The binder covers a patch of the RapGH repressor from Brevibacillus laterosporus made up of the start of the chain, the helix that follows, and a second helix with its adjoining loop. The surface mixes charged and polar side chains with hydrophobic ones.

Target sequence: MNNLLGDTLQKLRKEKKLSLRAVGEITGLSYGYVRDIEIGINRKTDSPMIPTPDTLRKFAQAYDYPYQDLMRIAGHLEDASGHLILDDPNISDENKELFRKILDLPPDQYDLVKNIINNFKNEIK

Starting nanobody: QVQLQESGGGLVQPGGSLRLSCAASGTILSLYRNGWYRQAPGKERELVASIGIFGNTDYAESVEGRFTISRDNVKNTLYLQMNSLKPEDTAMYYCRDFQHGSWGQGTQVTVSS

Residues are numbered sequentially along each chain, not by an antibody scheme. All structures are computed, and each replacement's effect is judged from a predicted interface rather than measured. Every design is compared with the working design, the best so far.

## Design 1

Q: What do I28->V and R33->S do in the binder's CDR1?

A: Predicted binding is much weaker, and the binder cannot be placed reliably. Binder I28 has no steady contact, but R33 forms a salt bridge with target D7, hydrogen-bonds to Q10 and rests against I39. Serine lacks that reach and charge, making it the likelier cause, though the pair is not separated.

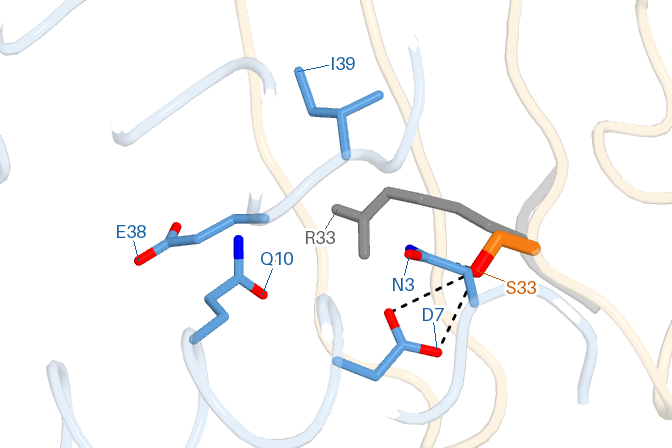
R33->S near target D7, Q10 and I39, with the old side chain gray, the new one orange and target residues blue. The close-ups each come from a single predicted structure, whose polar contacts are dashed; the text counts only contacts that most of the models share.

## Design 2

Q: How does I53->N, in CDR2, fare?

A: Predicted affinity decreases sharply, leaving no trustworthy pose. Binder I53 lies against target L4 and D7, with a backbone hydrogen bond to D7. A polar amide probably makes a poor partner for the leucine.

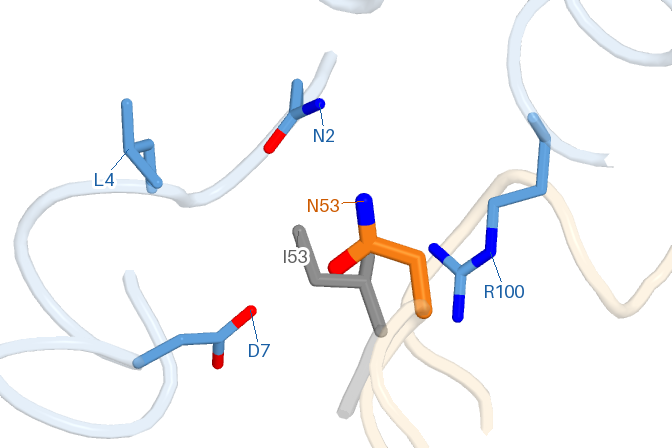
I53->N near target L4 and D7.

## Design 3

Q: What about N56->R with Y59->A, both in CDR2?

A: The pair is predicted to be very damaging, and the binder's position becomes uncertain. Binder N56 hydrogen-bonds to target Q10 and the backbone of D7, while Y59 only grazes R35. Arginine may be repelled by the target's nearby K11 and K14, but losing the tyrosine could also matter.

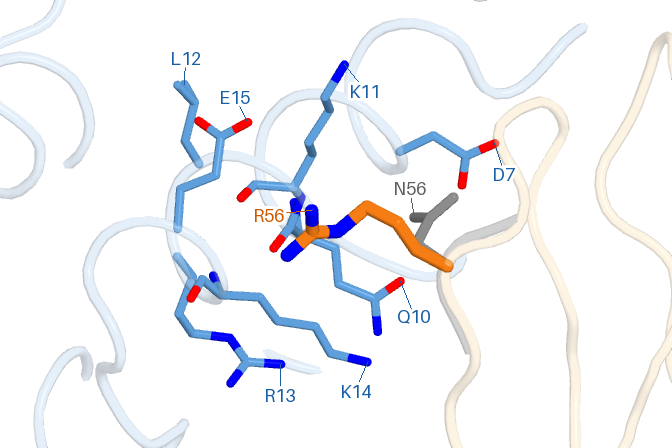
N56->R, laid onto the earlier pose, near target D7, Q10, K11 and K14.

## Design 4

Q: What happens with I53->Y plus Q99->K in CDR3?

A: Predicted affinity is far lower, with no dependable pose. Tyrosine may be too bulky for isoleucine's place beside target L4 and D7. Lysine displaces a glutamine that touches target M1 and hydrogen-bonds to its backbone. Either could be responsible.

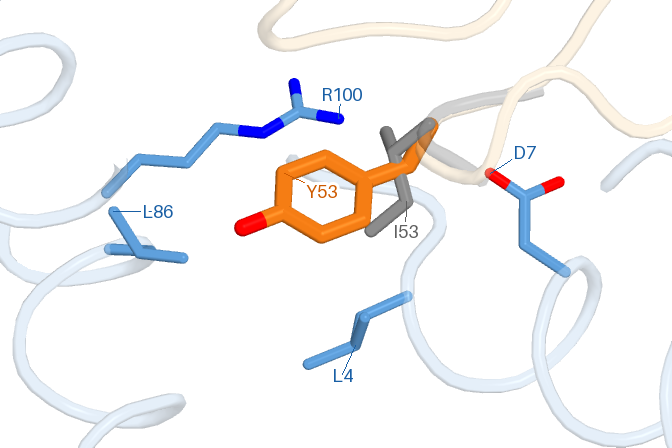
I53->Y near target L4 and D7.

## Design 5

Q: And I53->M with Q99->R?

A: Predicted binding is stronger, and this becomes the working design. Binder M53 keeps the contacts with target L4 and D7 and adds N3, L86 and R100. Binder R99 stays against target M1 and forms a salt bridge with D87. Elsewhere, binder L47 meets target R43, while binder F54 leaves target K11. Flexible, hydrophobic methionine plausibly fits well here, but neither replacement can take the credit alone.

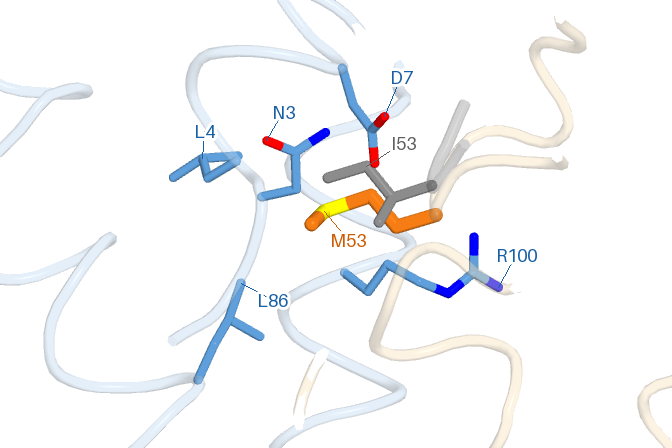
I53->M among target N3, L4, D7, L86 and R100.

## Design 6

Q: What does N56->F do by itself?

A: Predicted affinity increases, so F56 is carried forward. The binder trades a hydrogen bond to target Q10 for a ring lying against Q10, K11 and K14. Binder F54 also regains target K11, though the CDR2 loop loses contact with target N3 and a backbone hydrogen bond to K14. Lysines have long hydrocarbon stems, which probably give the ring a good resting place.

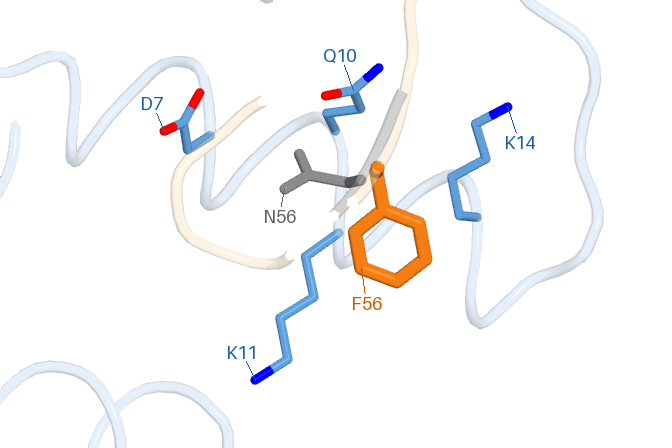
N56->F beside target Q10, K11 and K14.

## Design 7

Q: How does D58->I, in CDR2, compare?

A: It is predicted to be harmful. Isoleucine still touches target R35 and I39 and adds Q10, but cannot form aspartate's salt bridge with R35. Binder Y59 also loses its backbone hydrogen bond to that arginine. The extra packing apparently does not repay these losses.

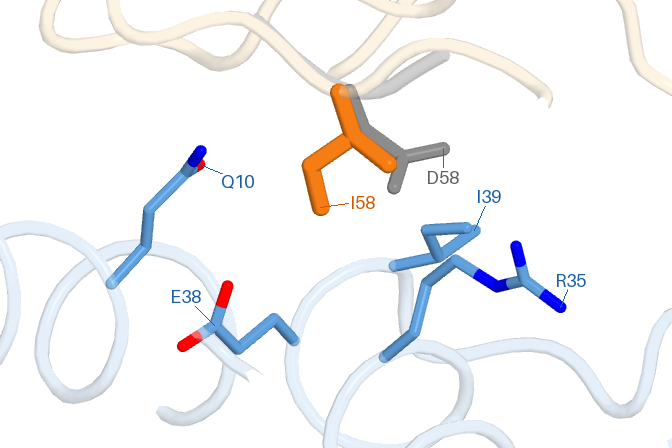
D58->I near target Q10, R35 and I39.

## Design 8

Q: What follows from R33->K and Y59->W?

A: Predicted affinity is much lower. Binder K33 preserves arginine's contacts with target D7, Q10 and I39. However, W59 loses the backbone hydrogen bond to target R35 and merely brushes K14, while binder D58 gives up its R35 salt bridge for a hydrogen bond to target Q10. Losing hold of R35 may explain the drop, whichever replacement causes it.

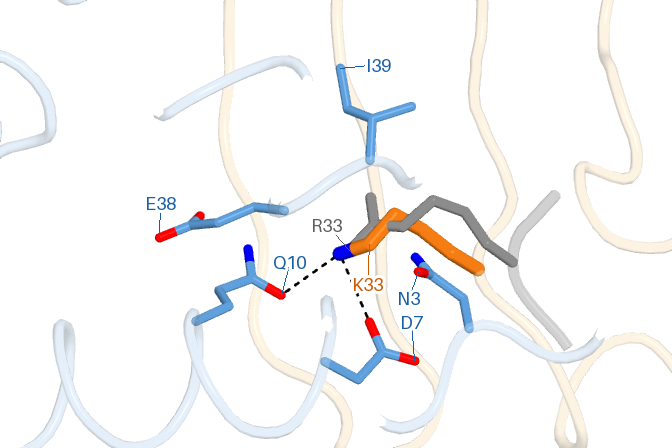
R33->K near target N3, D7, Q10 and I39.

## Design 9

Q: What do I28->M in CDR1 and G52->S in CDR2 bring?

A: They are predicted to be harmless, with essentially no change, and the working design stays as it is. Binder I28 now touches target D93, and methionine adds E97. Serine sits more fully against target D7 than glycine does. These added contacts bring no evident net gain.

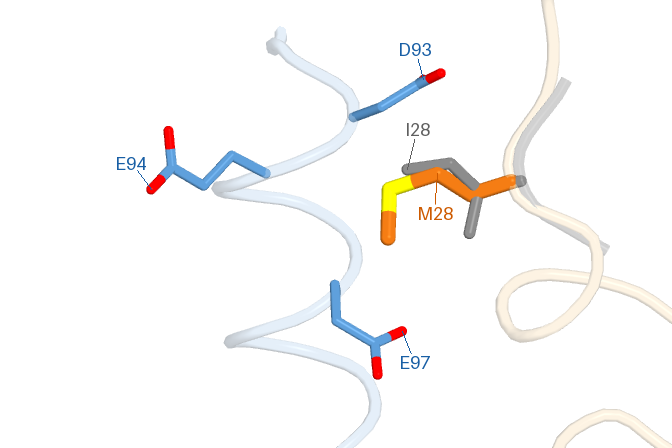
I28->M near target D93 and E97.

## Design 10

Q: What about L31->G in CDR1 with F98->I in CDR3?

A: The combination is predicted to be advantageous, and both join the working design. Glycine gives up leucine's contacts with target K96 and E97 and only skims N2. Binder I98 touches target I39 as well as I41, which phenylalanine already reaches. Binder Y32, L47 and M53 gain target M1, I39 and N3, respectively. Smaller side chains may let the binder settle closer, though their separate effects are unknown.

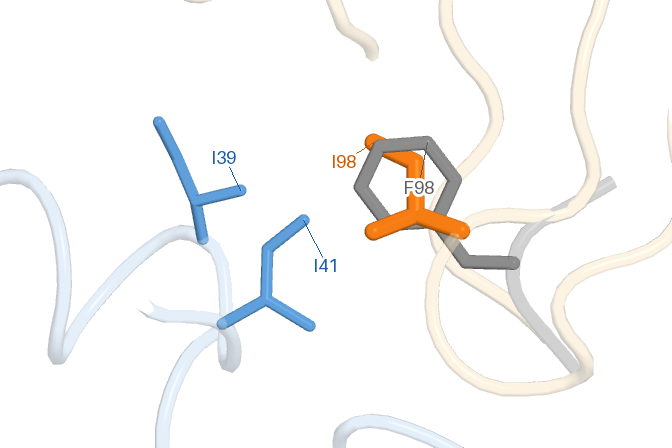
F98->I beside target I39 and I41.

## Design 11

Q: How do Y32->H and M53->F fare together?

A: Predicted binding is weaker. Binder Y32 lies against target M1 and N2, whereas histidine makes no lasting contact. Binder F53 retains target L4 and D7 but loses N2 and N3, and binder R99 drops its hydrogen bond to target N3. Both replacements seem to loosen the hold on the target's N-terminus.

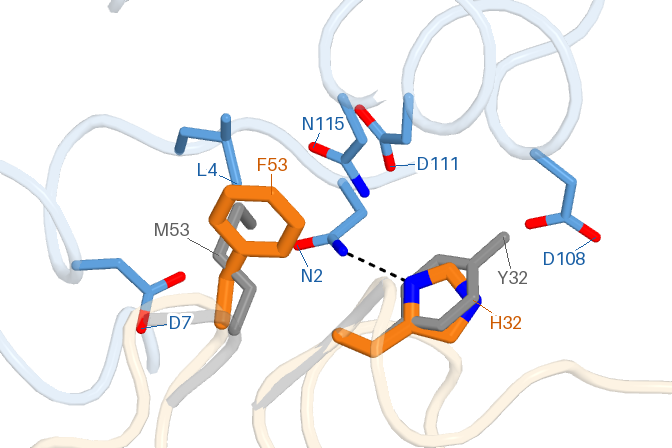
M53->F and Y32->H near target N2, L4 and D7, with the old binder laid onto the new pose.

## Design 12

Q: What is the effect of G31->A with Y32->P?

A: Predicted affinity decreases. Alanine finds no steady partner, and proline has only glancing contact with target M1, N2 and D7. New backbone hydrogen bonds from the binder to target R35 and K14 do not make up the difference. The missing tyrosine ring is a plausible cause, as is a stiffer CDR1.

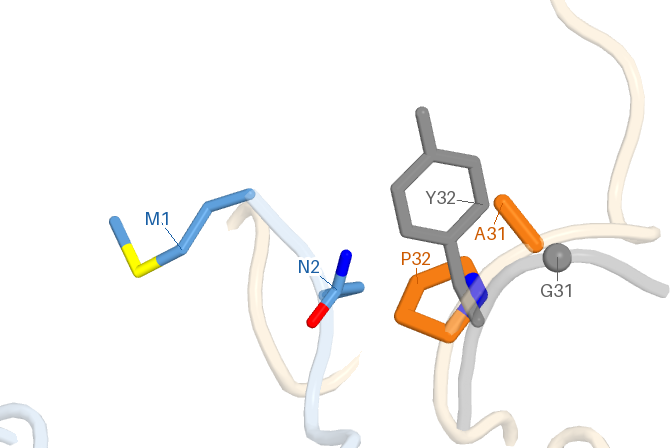
G31->A and Y32->P near target M1 and N2.

## Design 13

Q: What happens with Y32->S and D58->F?

A: These are predicted to be very harmful. Serine loses tyrosine's contacts with target M1 and N2. Phenylalanine lies against target L20 and R35 but forfeits the salt bridge. The large drop may reflect two separate parts of the interface weakening at once.

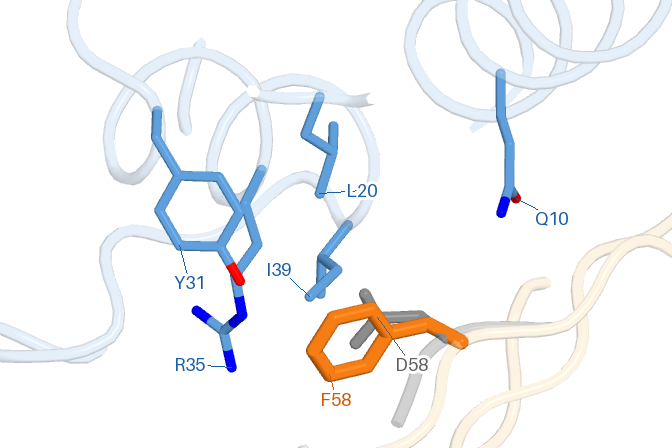
D58->F near target L20 and R35.

## Design 14

Q: And D58->N on its own?

A: Predicted affinity is lower. Asparagine touches target R35 and I39, but the salt bridge is gone. Binder M53 also loses target N2 and N3, while binder Y37 gains a hydrogen bond to target D46. Because asparagine is nearly aspartate's shape, this suggests that the charge itself matters.

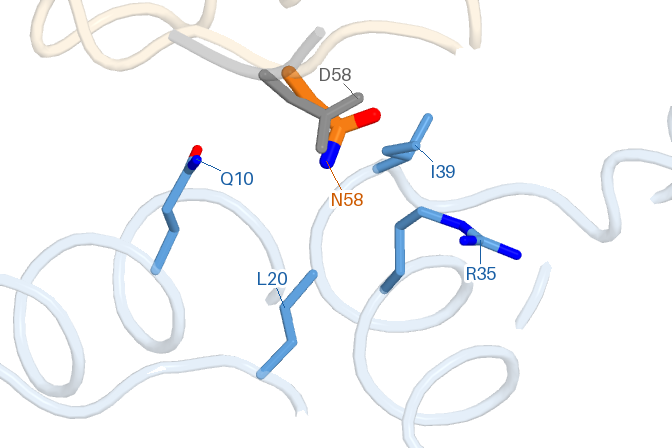
D58->N near target R35 and I39.

## Design 15

Q: What do F56->Q and the CDR3 replacement R96->H do?

A: Predicted binding is far weaker, and no convincing pose emerges. Glutamine removes the ring that covers target Q10, K11 and K14. Histidine, short and mostly neutral, is unlikely to sustain binder R96's salt bridge with target D46. Their shares of the loss cannot be separated.

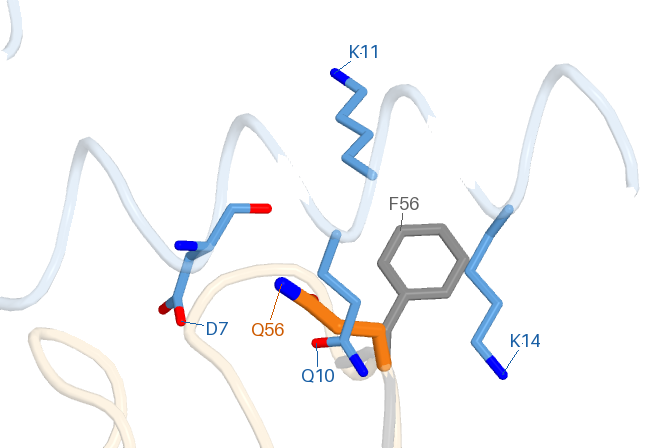
F56->Q, laid onto the earlier pose, near target Q10, K11 and K14.

## Design 16

Q: How do F54->G and R99->K compare with the working design?

A: Predicted affinity decreases steeply, and the binder's placement is unreliable. Glycine removes a ring that spans target L4, D7 and K11. Lysine keeps the charge of binder R99 but may not reproduce its fit against target M1, N2, N3 and G40, or its hydrogen bond to N3. Either loss could dominate.

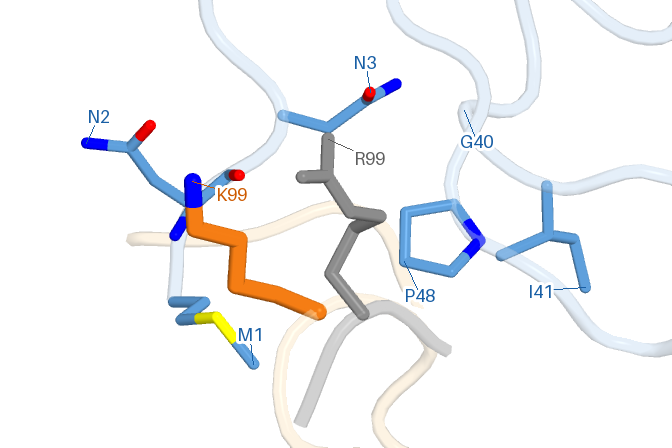
R99->K, laid onto the earlier pose, near target M1, N2, N3 and G40.

## What the target wants

The best overall is design 10, carrying L31->G, I53->M, N56->F, F98->I and Q99->R. Its modelled interface is confident, and its predicted binding is much stronger than the starting nanobody's.

Final sequence: QVQLQESGGGLVQPGGSLRLSCAASGTILSGYRNGWYRQAPGKERELVASIGMFGFTDYAESVEGRFTISRDNVKNTLYLQMNSLKPEDTAMYYCRDIRHGSWGQGTQVTVSS

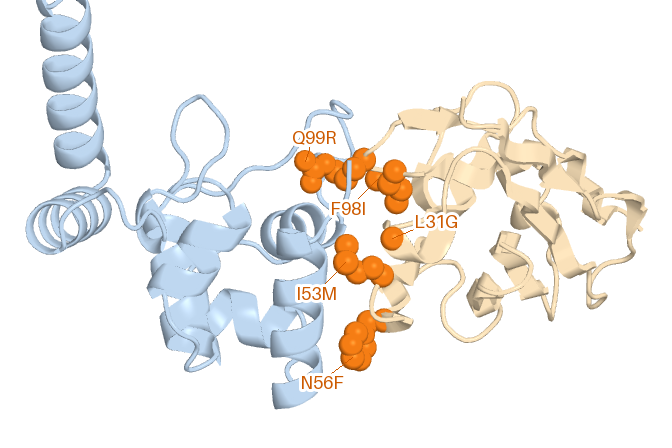
The final complex, with the target pale blue, the binder pale orange and side chains that differ from the start as orange spheres.

The predictions favor hydrophobic CDR2 side chains along the target's first helix: binder M53 beside target L4, and aromatic rings at binder 54 and 56 over the stretch from target L4 to K14. They also favor a negative charge at binder 58, facing target R35. Single replacements directly support F56 and D58.

The other preferences rest on paired replacements and are less certain. Binder R33 and R96 supply positive partners for target D7 and D46. Binder Y32 and R99 cover the target's N-terminus, and binder I98, introduced alongside G31, meets target I39 and I41.

The predictions argue against asparagine at binder 53 and against neutralizing D58. More tentatively, avoid aromatic rings at binder 53, smaller residues at 32 or 54, and treating lysine as a stand-in for arginine at 33 or 99.